The target was a ClbS/DfsB family four-helix bundle protein from bacteria, and the sequence used may be one domain of it.

Target sequence: MTPKNKDELISEIKKHFTTLRKDLEIFPAQLANRKQLEGQIKDTKASVNNLISYLIGRGDLVLKWERNFETPEELQLPEIGFKWNELGNLAQKFYKDYDHLDFSTLKALLRENNISIIKMLENHTNKELYEKARYTKRTFGRLVQLNTSSPYKNIRSRIRKYLKNTDTKK

Starting design, a nanobody (VHH) numbered sequentially along the chain rather than by an antibody scheme: QVQLQESGGGLVQAGGSLRLSCAASGTISNFFSTGWYRQAPGKEREFVATIFRGGIIGYADSVKGRFTISRDNAKNTVYLQMNSLKPEDTAVYYCAVKVSYFSGDFYWGQGTQVTVSS

Predicted starting complex, target first:
Amino acid sequence: MTPKNKDELISEIKKHFTTLRKDLEIFPAQLANRKQLEGQIKDTKASVNNLISYLIGRGDLVLKWERNFETPEELQLPEIGFKWNELGNLAQKFYKDYDHLDFSTLKALLRENNISIIKMLENHTNKELYEKARYTKRTFGRLVQLNTSSPYKNIRSRIRKYLKNTDTKK
Amino acid sequence: QVQLQESGGGLVQAGGSLRLSCAASGTISNFFSTGWYRQAPGKEREFVATIFRGGIIGYADSVKGRFTISRDNAKNTVYLQMNSLKPEDTAVYYCAVKVSYFSGDFYWGQGTQVTVSS
Repeated sequence: MTPKNKDELISEIKKHFTTLRKDLEIFPAQLANRKQLEGQIKDTKASVNNLISYLIGRGDLVLKWERNFETPEELQLPEIGFKWNELGNLAQKFYKDYDHLDFSTLKALLRENNISIIKMLENHTNKELYEKARYTKRTFGRLVQLNTSSPYKNIRSRIRKYLKNTDTKK
Repeated sequence: QVQLQESGGGLVQAGGSLRLSCAASGTISNFFSTGWYRQAPGKEREFVATIFRGGIIGYADSVKGRFTISRDNAKNTVYLQMNSLKPEDTAVYYCAVKVSYFSGDFYWGQGTQVTVSS
């Protein structure tokens, strides 16, 4: 469901984070660092730890953009040194920045990242989130959704597929 | 600009303990991360322990269960309690701060020597 307002956005983020968190809690920790999943770049491999790092990084972008909510012209999007067609390189930066942390720590950081995003959204009005474009041609609410609930859902689906394939050894 | 001052290093026998301190000039609870790294002679600097904003703590596998990172927000200080020290823990220990994830490089202290003898 594509959220159309603040309340739907917060609900969608919470829903998809809750389901992802439940799947991560039962995920075997010994598999978390094996680079056996499809990466963000075609024909590359990533681990579950890499995918968690990617989600943390996507949420951190949202929080950075929000810190410049009143001065959007001061931002280079998606990030300084990266263009929109270089999102795979940005994912690799996220993987590298967190590659020294274990599965338990990464899960805790993702949860804190999600809490921070929800708290940030609660401090904004629906008008600020959905009634005018910011940074791009999209509303800020839409940008938040594309960097939180959508990737939460996508990564959960990829983790479930991985476990199914690993159990069957196919 | 963040200023960092480490203290508490020294010489200790294997099996012993030391407590490192790092006093920071900024509001430590607002930093993205505050932690400890170490560098042995001829080796690259390596991660030891970090507290992230929100209180999330991470440890390197080589120190887990032996080292404890903590902070005192009122004193603007982060600590590293090092127990069951081994000769391979011998290194210069650096306090490191990252103010925000995207703001660039770490700020580093000048380091404190820890030497663990057999």

Every structure and every ranking below is a prediction model's view of the interface, not a laboratory result.

The first variant carried a single swap in CDR3, F102R. It ranked far lower than the starting design, which therefore remained the best design so far. In that design the binder's Phe102 packed against the target's Asp60, Leu61, Lys64, Glu79 and Phe94, a mostly helical patch that mixes greasy and charged side chains. The model could not place Arg102 there with any confidence. A likely reason is that a charged chain cannot replace the aromatic packing of phenylalanine.

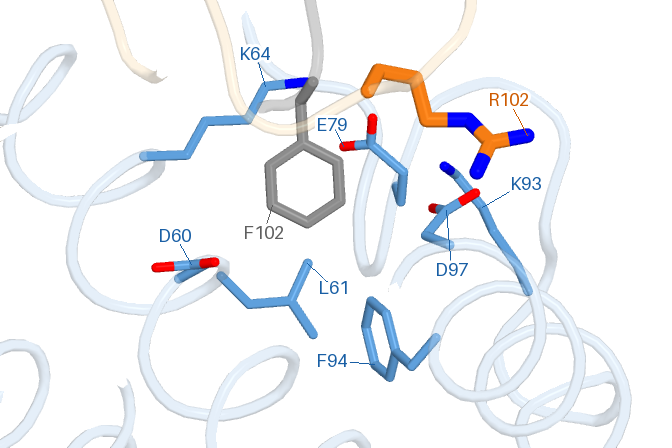
Close-up of F102R laid onto the earlier design's pose, with the old side chain in gray, the new one in orange and target residues, including Asp60, Leu61, Lys64 and Phe94, in blue. The close-ups each come from a single predicted structure, whose polar contacts are dashed; the text goes by what most predictions agree on, which may be fewer bonds.

The next variant put the opposite charge at the same place, F102E. It too was expected to reduce affinity by a wide margin, and it was not carried forward. The same packing by the binder's Phe102 was at stake, and again the model found no reliable position for the new side chain. The target's Lys64 lay nearby as a possible partner for an acid, but the target's Asp60 and Glu79 were there as well, and glutamate, like arginine, has no aromatic ring to offer.

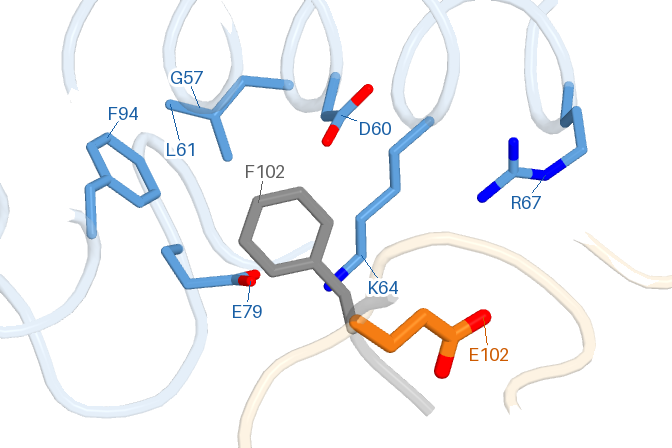
Close-up of F102E, with the target's Asp60, Leu61, Lys64, Arg67, Glu79 and Phe94 among the residues drawn.

Four swaps were then made together: I56W and I57T in CDR2, and S100E and F102E in CDR3. The modelled interface deteriorated badly, and the best design so far was unchanged. Before the swaps, the binder's Ile56 packed on the target's Ala108, Leu109 and Glu112, while Ile57 and Ser100 had only marginal contact with the target's Thr105 and Arg67. None of the four new side chains was placed with confidence. F102E had already ranked far lower by itself, so this result says little about the other three.

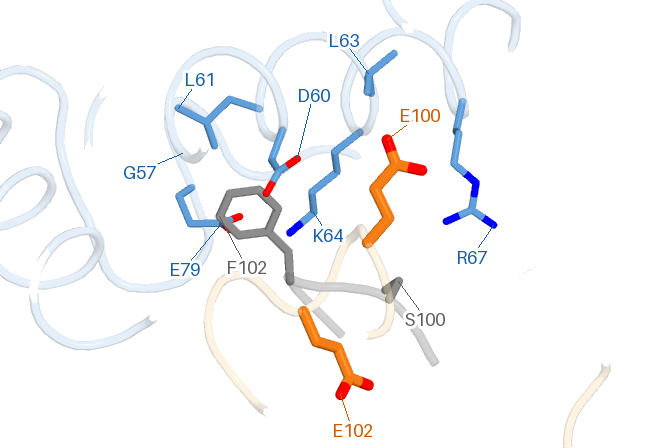
Close-up of F102E and S100E, with target residues including Asp60, Leu63, Lys64, Arg67 and Glu79.

Another four-part variant combined F32Y in CDR1 with F52Y, R53K and I56L in CDR2. It ranked lower, though not drastically so, and was set aside. The binder's Phe32 had packed on the target's Tyr98, Phe52 on the target's Leu101 and Leu109, and Ile56 on Ala108, Leu109 and Glu112; Arg53 had only grazed Glu112. The model was unsure of all four replacements, so the loss cannot be assigned to one of them. One possible contributor is the hydroxyl that F52Y brought towards two leucines.

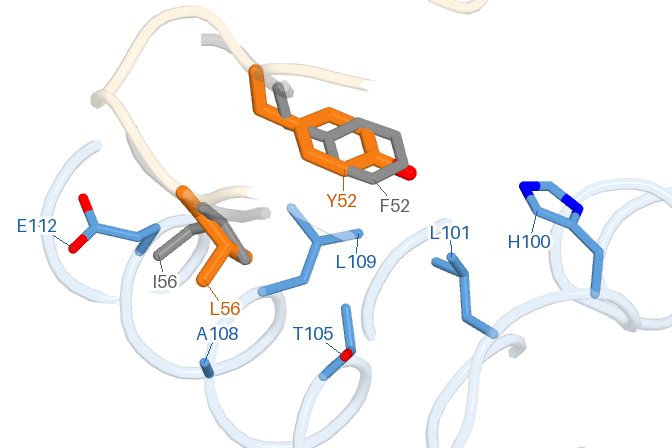
Close-up of I56L and F52Y, with the target's His100, Leu101, Thr105, Ala108, Leu109 and Glu112.

Two neighbouring CDR3 residues were changed next, Y101K and F102R. The pair ranked far lower, leaving the best design so far in place. The binder's Tyr101 had packed on the target's Phe94, Asp97 and Tyr98 and hydrogen-bonded to Asp97, beside the patch covered by Phe102. Neither new side chain found a dependable position. A lysine at 101 might have been expected to pair with the target's Asp97, but since F102R was already very unfavourable alone, the effect of Y101K remained hidden.

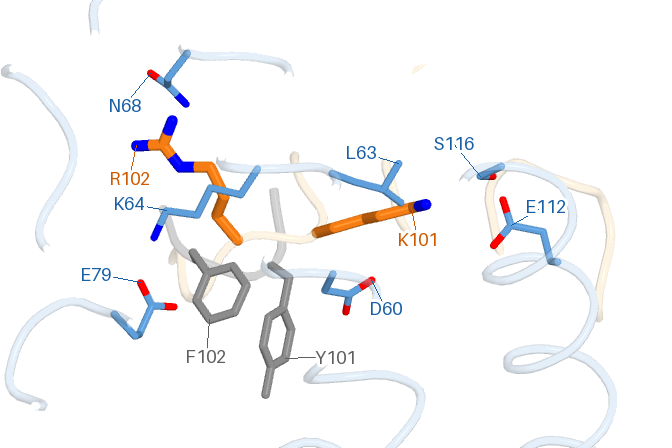
Close-up of F102R and Y101K, with target residues including Asp60, Leu63, Lys64 and Glu79.

The following variant changed the first of those two positions alone, Y101Q. It ranked far higher and became the best design so far. The tyrosine's contacts with the target's Phe94, Asp97 and Tyr98 were gone; Gln101 instead packed on the target's Asp60 and formed a hydrogen bond with it. The binder's Phe102 also moved its packing, gaining the target's Leu63 and Arg67 while losing Leu61 and Glu79, and Phe32 no longer packed on Tyr98. The smaller, polar glutamine may have improved matters by meeting an acid while leaving the neighbouring phenylalanine room to resettle.

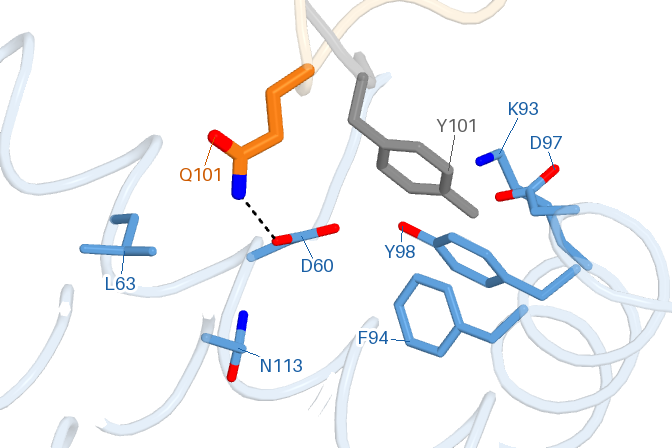
Close-up of Y101Q, with target residues including Asp60, Leu63, Phe94, Asp97 and Tyr98.

With Gln101 retained, S100E was tried by itself in CDR3. This swap was expected to reduce affinity sharply, and it was dropped. The binder's Ser100 had hardly met the target's Arg67, whereas Glu100 formed a salt bridge with it. Locally that looks like a gain, but the binder's Phe102 lost its packing on the target's Leu63 and Arg67, and the backbone hydrogen bond from Ile57 to the target's Thr105 disappeared. The new charge pair probably did not repay the lost aromatic packing.

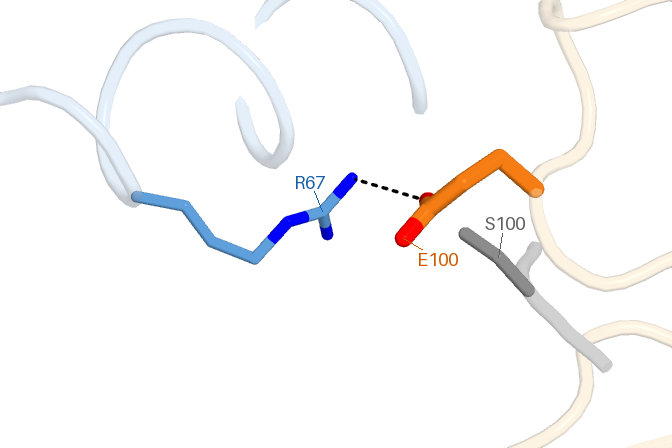
Close-up of S100E, with the target's Arg67.

F102E was then repeated in the new context beside Gln101. Again the variant ranked far lower, and again it was not kept. The binder's Phe102 now packed on the target's Asp60, Leu63, Lys64 and Arg67, so two basic residues lined its surroundings. Even so, the model gave Glu102 no trustworthy position. Nearby positive charge apparently could not make up for the loss of a large aromatic surface.

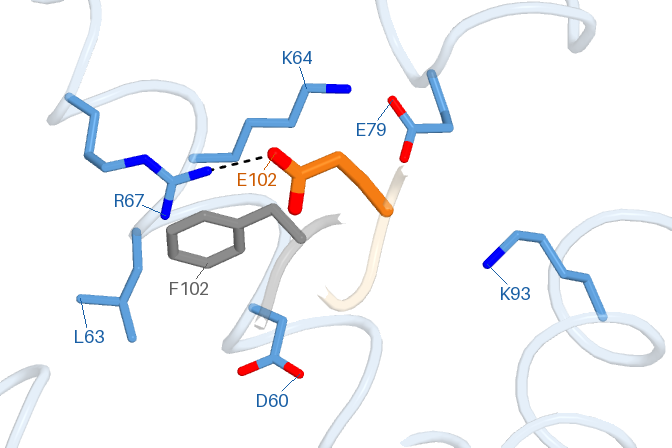
Close-up of F102E beside Gln101, with target residues including Asp60, Leu63, Lys64 and Arg67.

Two modest swaps came next, F32Y in CDR1 and G54S in CDR2. The modelled interface improved, and both were carried forward in the new best design so far. The binder's Phe32 had made no lasting contact since the change at 101; Tyr32 made slight contact with the target's Tyr98 and Leu109. Gly54 had only brushed the target's Glu112, while Ser54 formed a hydrogen bond with it. A small hydroxyl beside an acid is a plausible source of benefit, but the two swaps were not separated.

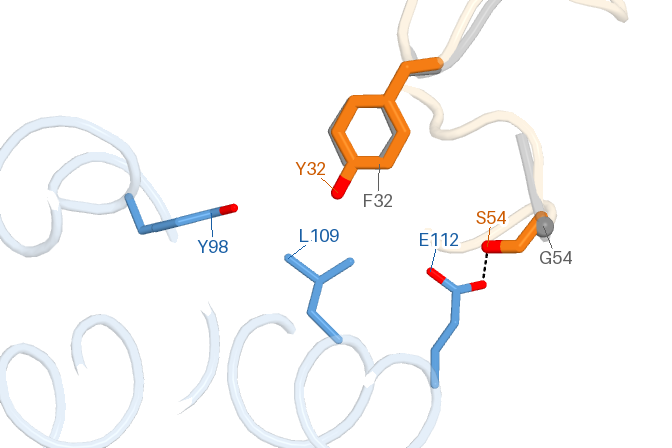
Close-up of G54S and F32Y, with the target's Tyr98, Leu109 and Glu112.

A broader variant joined S33E in CDR1, I56V in CDR2, and F102W and G104S in CDR3. It ranked higher, and all four swaps entered the best design so far. The binder's Glu33 gained a hydrogen bond to the target's His100, in a loop. Trp102 kept the packing on the target's Asp60, Leu63, Lys64 and Arg67, and its side chain hydrogen-bonded to the backbone of Asp60. Val56 kept only Ala108 of its predecessor's three contacts, and Ser104 lay loosely near Lys93 and Asp97. Elsewhere, Tyr32 now packed on and hydrogen-bonded to Tyr98, while Gln101 lost its hydrogen bond to Asp60. Tryptophan's ring, aromatic like phenylalanine but able to hydrogen-bond, may have helped, though the credit belongs to the group.

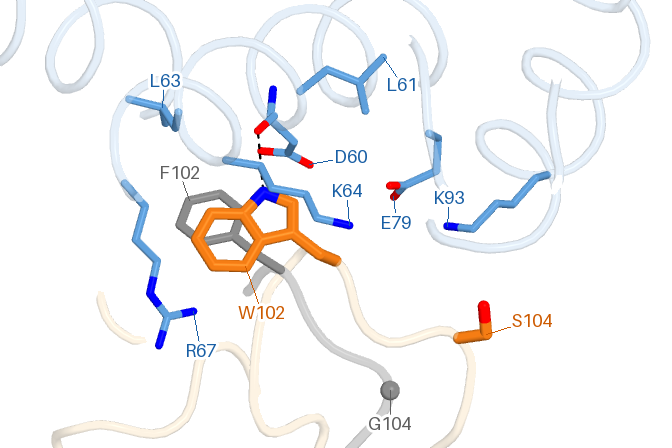
Close-up of F102W and G104S, with target residues including Asp60, Leu63, Lys64 and Arg67.

The next combination was Y32E in CDR1, V56F in CDR2, and Q101I and S103K in CDR3. It ranked far lower, and none of it was retained. The whole binding pose shifted. The binder's Glu32 lost both the packing and the hydrogen bond that Tyr32 had made with the target's Tyr98, and Ile101 packed on Lys64 instead of Asp60. Phe56 did reach more of the target, touching Thr105, Ala108, Leu109 and Glu112, but salt bridges from the binder's Lys64 to Asp102 and from Lys98 to Asp97 were lost. The missing aromatic ring at 32 may have contributed; with four swaps and a moved pose, no firmer reading is possible.

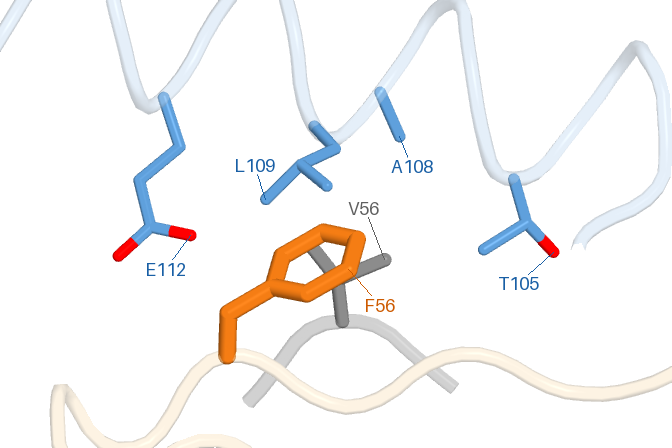
Close-up of V56F, with the target's Thr105, Ala108, Leu109 and Glu112.

Another four swaps followed: Y32W in CDR1, T50V and S54D in CDR2, and S104V in CDR3. The predicted interface became much poorer, so the best design so far stood. The binder's Trp32 packed on the target's Leu109 rather than on Tyr98, and the hydrogen bond to Tyr98 was lost. Asp54 still packed on the target's Glu112 but set a like charge beside it, which probably counted against the variant. Val50 behaved much as Thr50 had, Val104 lost a weak contact, and Trp102 no longer hydrogen-bonded to the backbone of Asp60. The share of each swap is unknown.

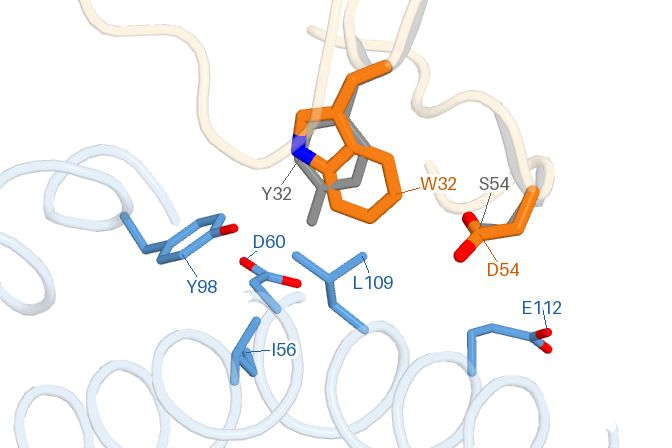
Close-up of Y32W and S54D, with target residues including Asp60, Tyr98, Leu109 and Glu112.

S104A was then tested alone in CDR3. It ranked about level with the best design so far, which was kept. The binder's Ser104 had only a loose contact with the target's Lys93 and Asp97, and Ala104 had no lasting one. The hydroxyl evidently contributed little to the prediction, as so slight a contact would suggest.

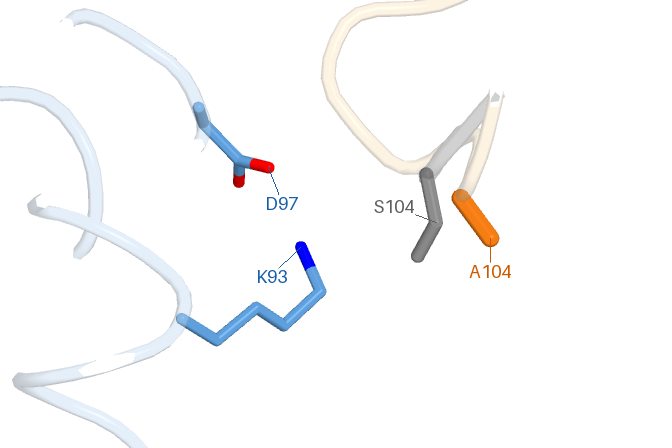
Close-up of S104A, with the target's Lys93 and Asp97.

I57L in CDR2 was paired with S103K in CDR3. The outcome was essentially unchanged, and the swaps were not adopted. Through its backbone, the binder's Leu57 hydrogen-bonded to the target's Thr105, which Ile57 had only grazed. Lys103 held no steady contact, although Ser103 had been near the target's Lys93 and Asp97. Around them, Lys98 exchanged its salt bridge with Asp97 for a hydrogen bond to that residue's backbone, and Ser104 hydrogen-bonded to Asp97. These small gains and losses seem to have roughly cancelled.

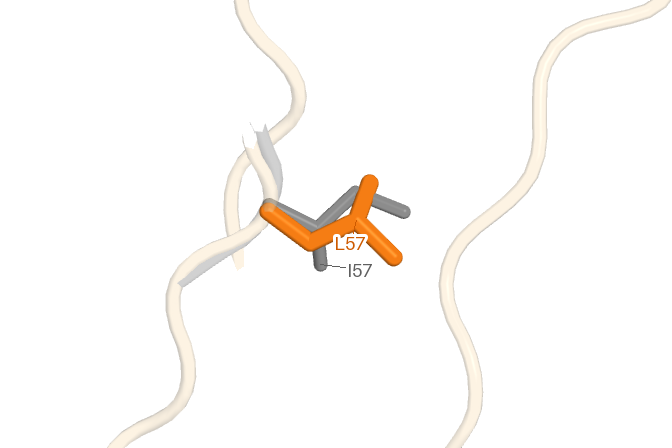
Close-up of I57L, with no target residue close enough to be drawn.

The variant after that combined F52L, V56I and Y59R in CDR2 with F106W in CDR3. It ranked lower and was not carried forward. The binder's Leu52 kept the target's Leu109 but lost Leu101, perhaps because it is smaller than phenylalanine and lacks the ring. Ile56 added Glu112 to the contact with Ala108, Arg59 came no closer to Asp102 than Tyr59 had, and Trp106 made slight contact with His100. The binder's Tyr32 also stopped packing on Tyr98, and the salt bridge between Lys98 and Asp97 was lost. The four effects cannot be separated.

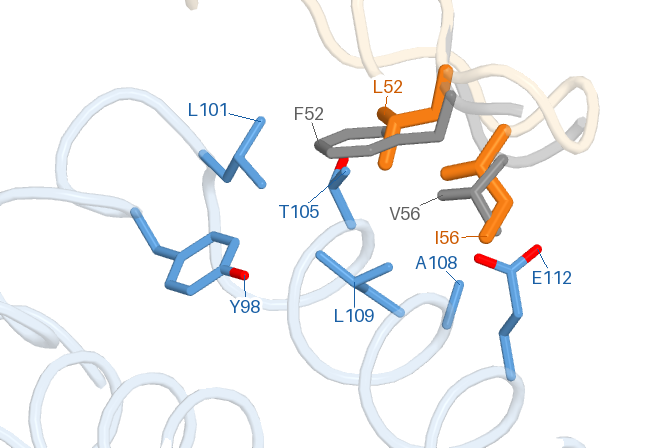
Close-up of V56I and F52L, with target residues including Tyr98, Leu101, Ala108, Leu109 and Glu112.

I57H in CDR2 and K98R in CDR3 were tried together. The pair ranked about the same as the best design so far, which was left as it was. The binder's His57 grazed the target's Thr105 just as Ile57 had. Arg98 gave up the salt bridge with the target's Asp97 but packed on it and hydrogen-bonded to its backbone. Since both lysine and arginine are basic, it is reasonable that either could serve beside this acid.

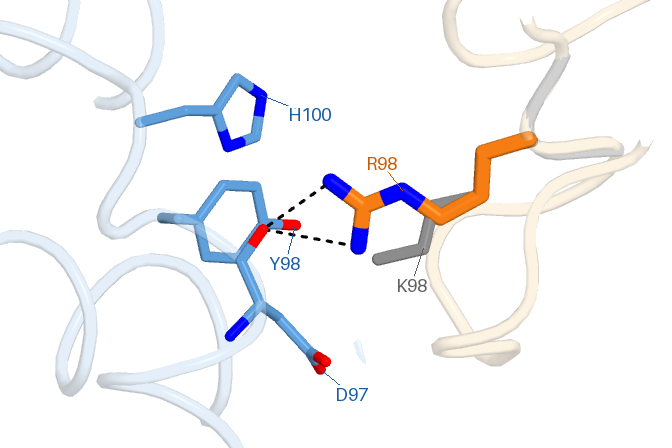
Close-up of K98R, with the target's Asp97, Tyr98 and His100.

The overall best was the design that had gained S33E, I56V, F102W and G104S on top of Y101Q, F32Y and G54S. It ranked far higher than the starting design, and the model was confident in its interface.

Final design: QVQLQESGGGLVQAGGSLRLSCAASGTISNFYETGWYRQAPGKEREFVATIFRSGVIGYADSVKGRFTISRDNAKNTVYLQMNSLKPEDTAVYYCAVKVSQWSSDFYWGQGTQVTVSS

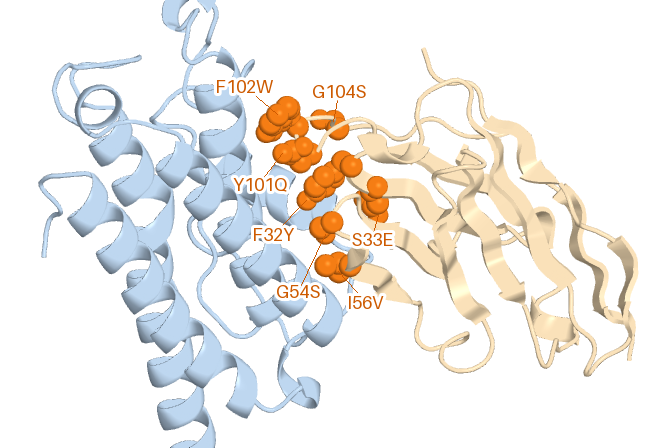
The whole final complex, with the target in pale blue, the binder in pale orange and the side chains that differ from the starting design as orange spheres.

Taken together, the predictions favored a binder that set a large aromatic side chain at 102 against the target's Asp60, Leu63, Lys64 and Arg67. Phenylalanine served there and tryptophan came in with a group that ranked higher, whereas arginine and glutamate each failed alone. Beside it, glutamine at 101 was the clearest single gain, while Ser100 was best left small: glutamate there won a salt bridge but ranked far lower. At 32, tyrosine suited the target's Tyr98, and the glutamate and tryptophan variants both ranked far lower, though always with other swaps. Phe52 was worth keeping against Leu101 and Leu109, since both variants that changed it ranked lower, again in combinations.

Near the target's Glu112, a small neutral serine at 54 was favored over an added acid, with the same caution about grouped swaps. Valine at 56 belonged to the best design, but no variant isolated it, and larger side chains there gained contacts without a better ranking. Glutamate at 33, facing His100, was likewise tested only in company. A basic residue at 98 suited Asp97, and positions 57 and 104 tolerated some change. The binder's Lys64, paired with Asp102, was never varied, so its importance remains an inference. The main things to avoid were charge in place of the aromatic at 102, and new contacts bought at the expense of its packing.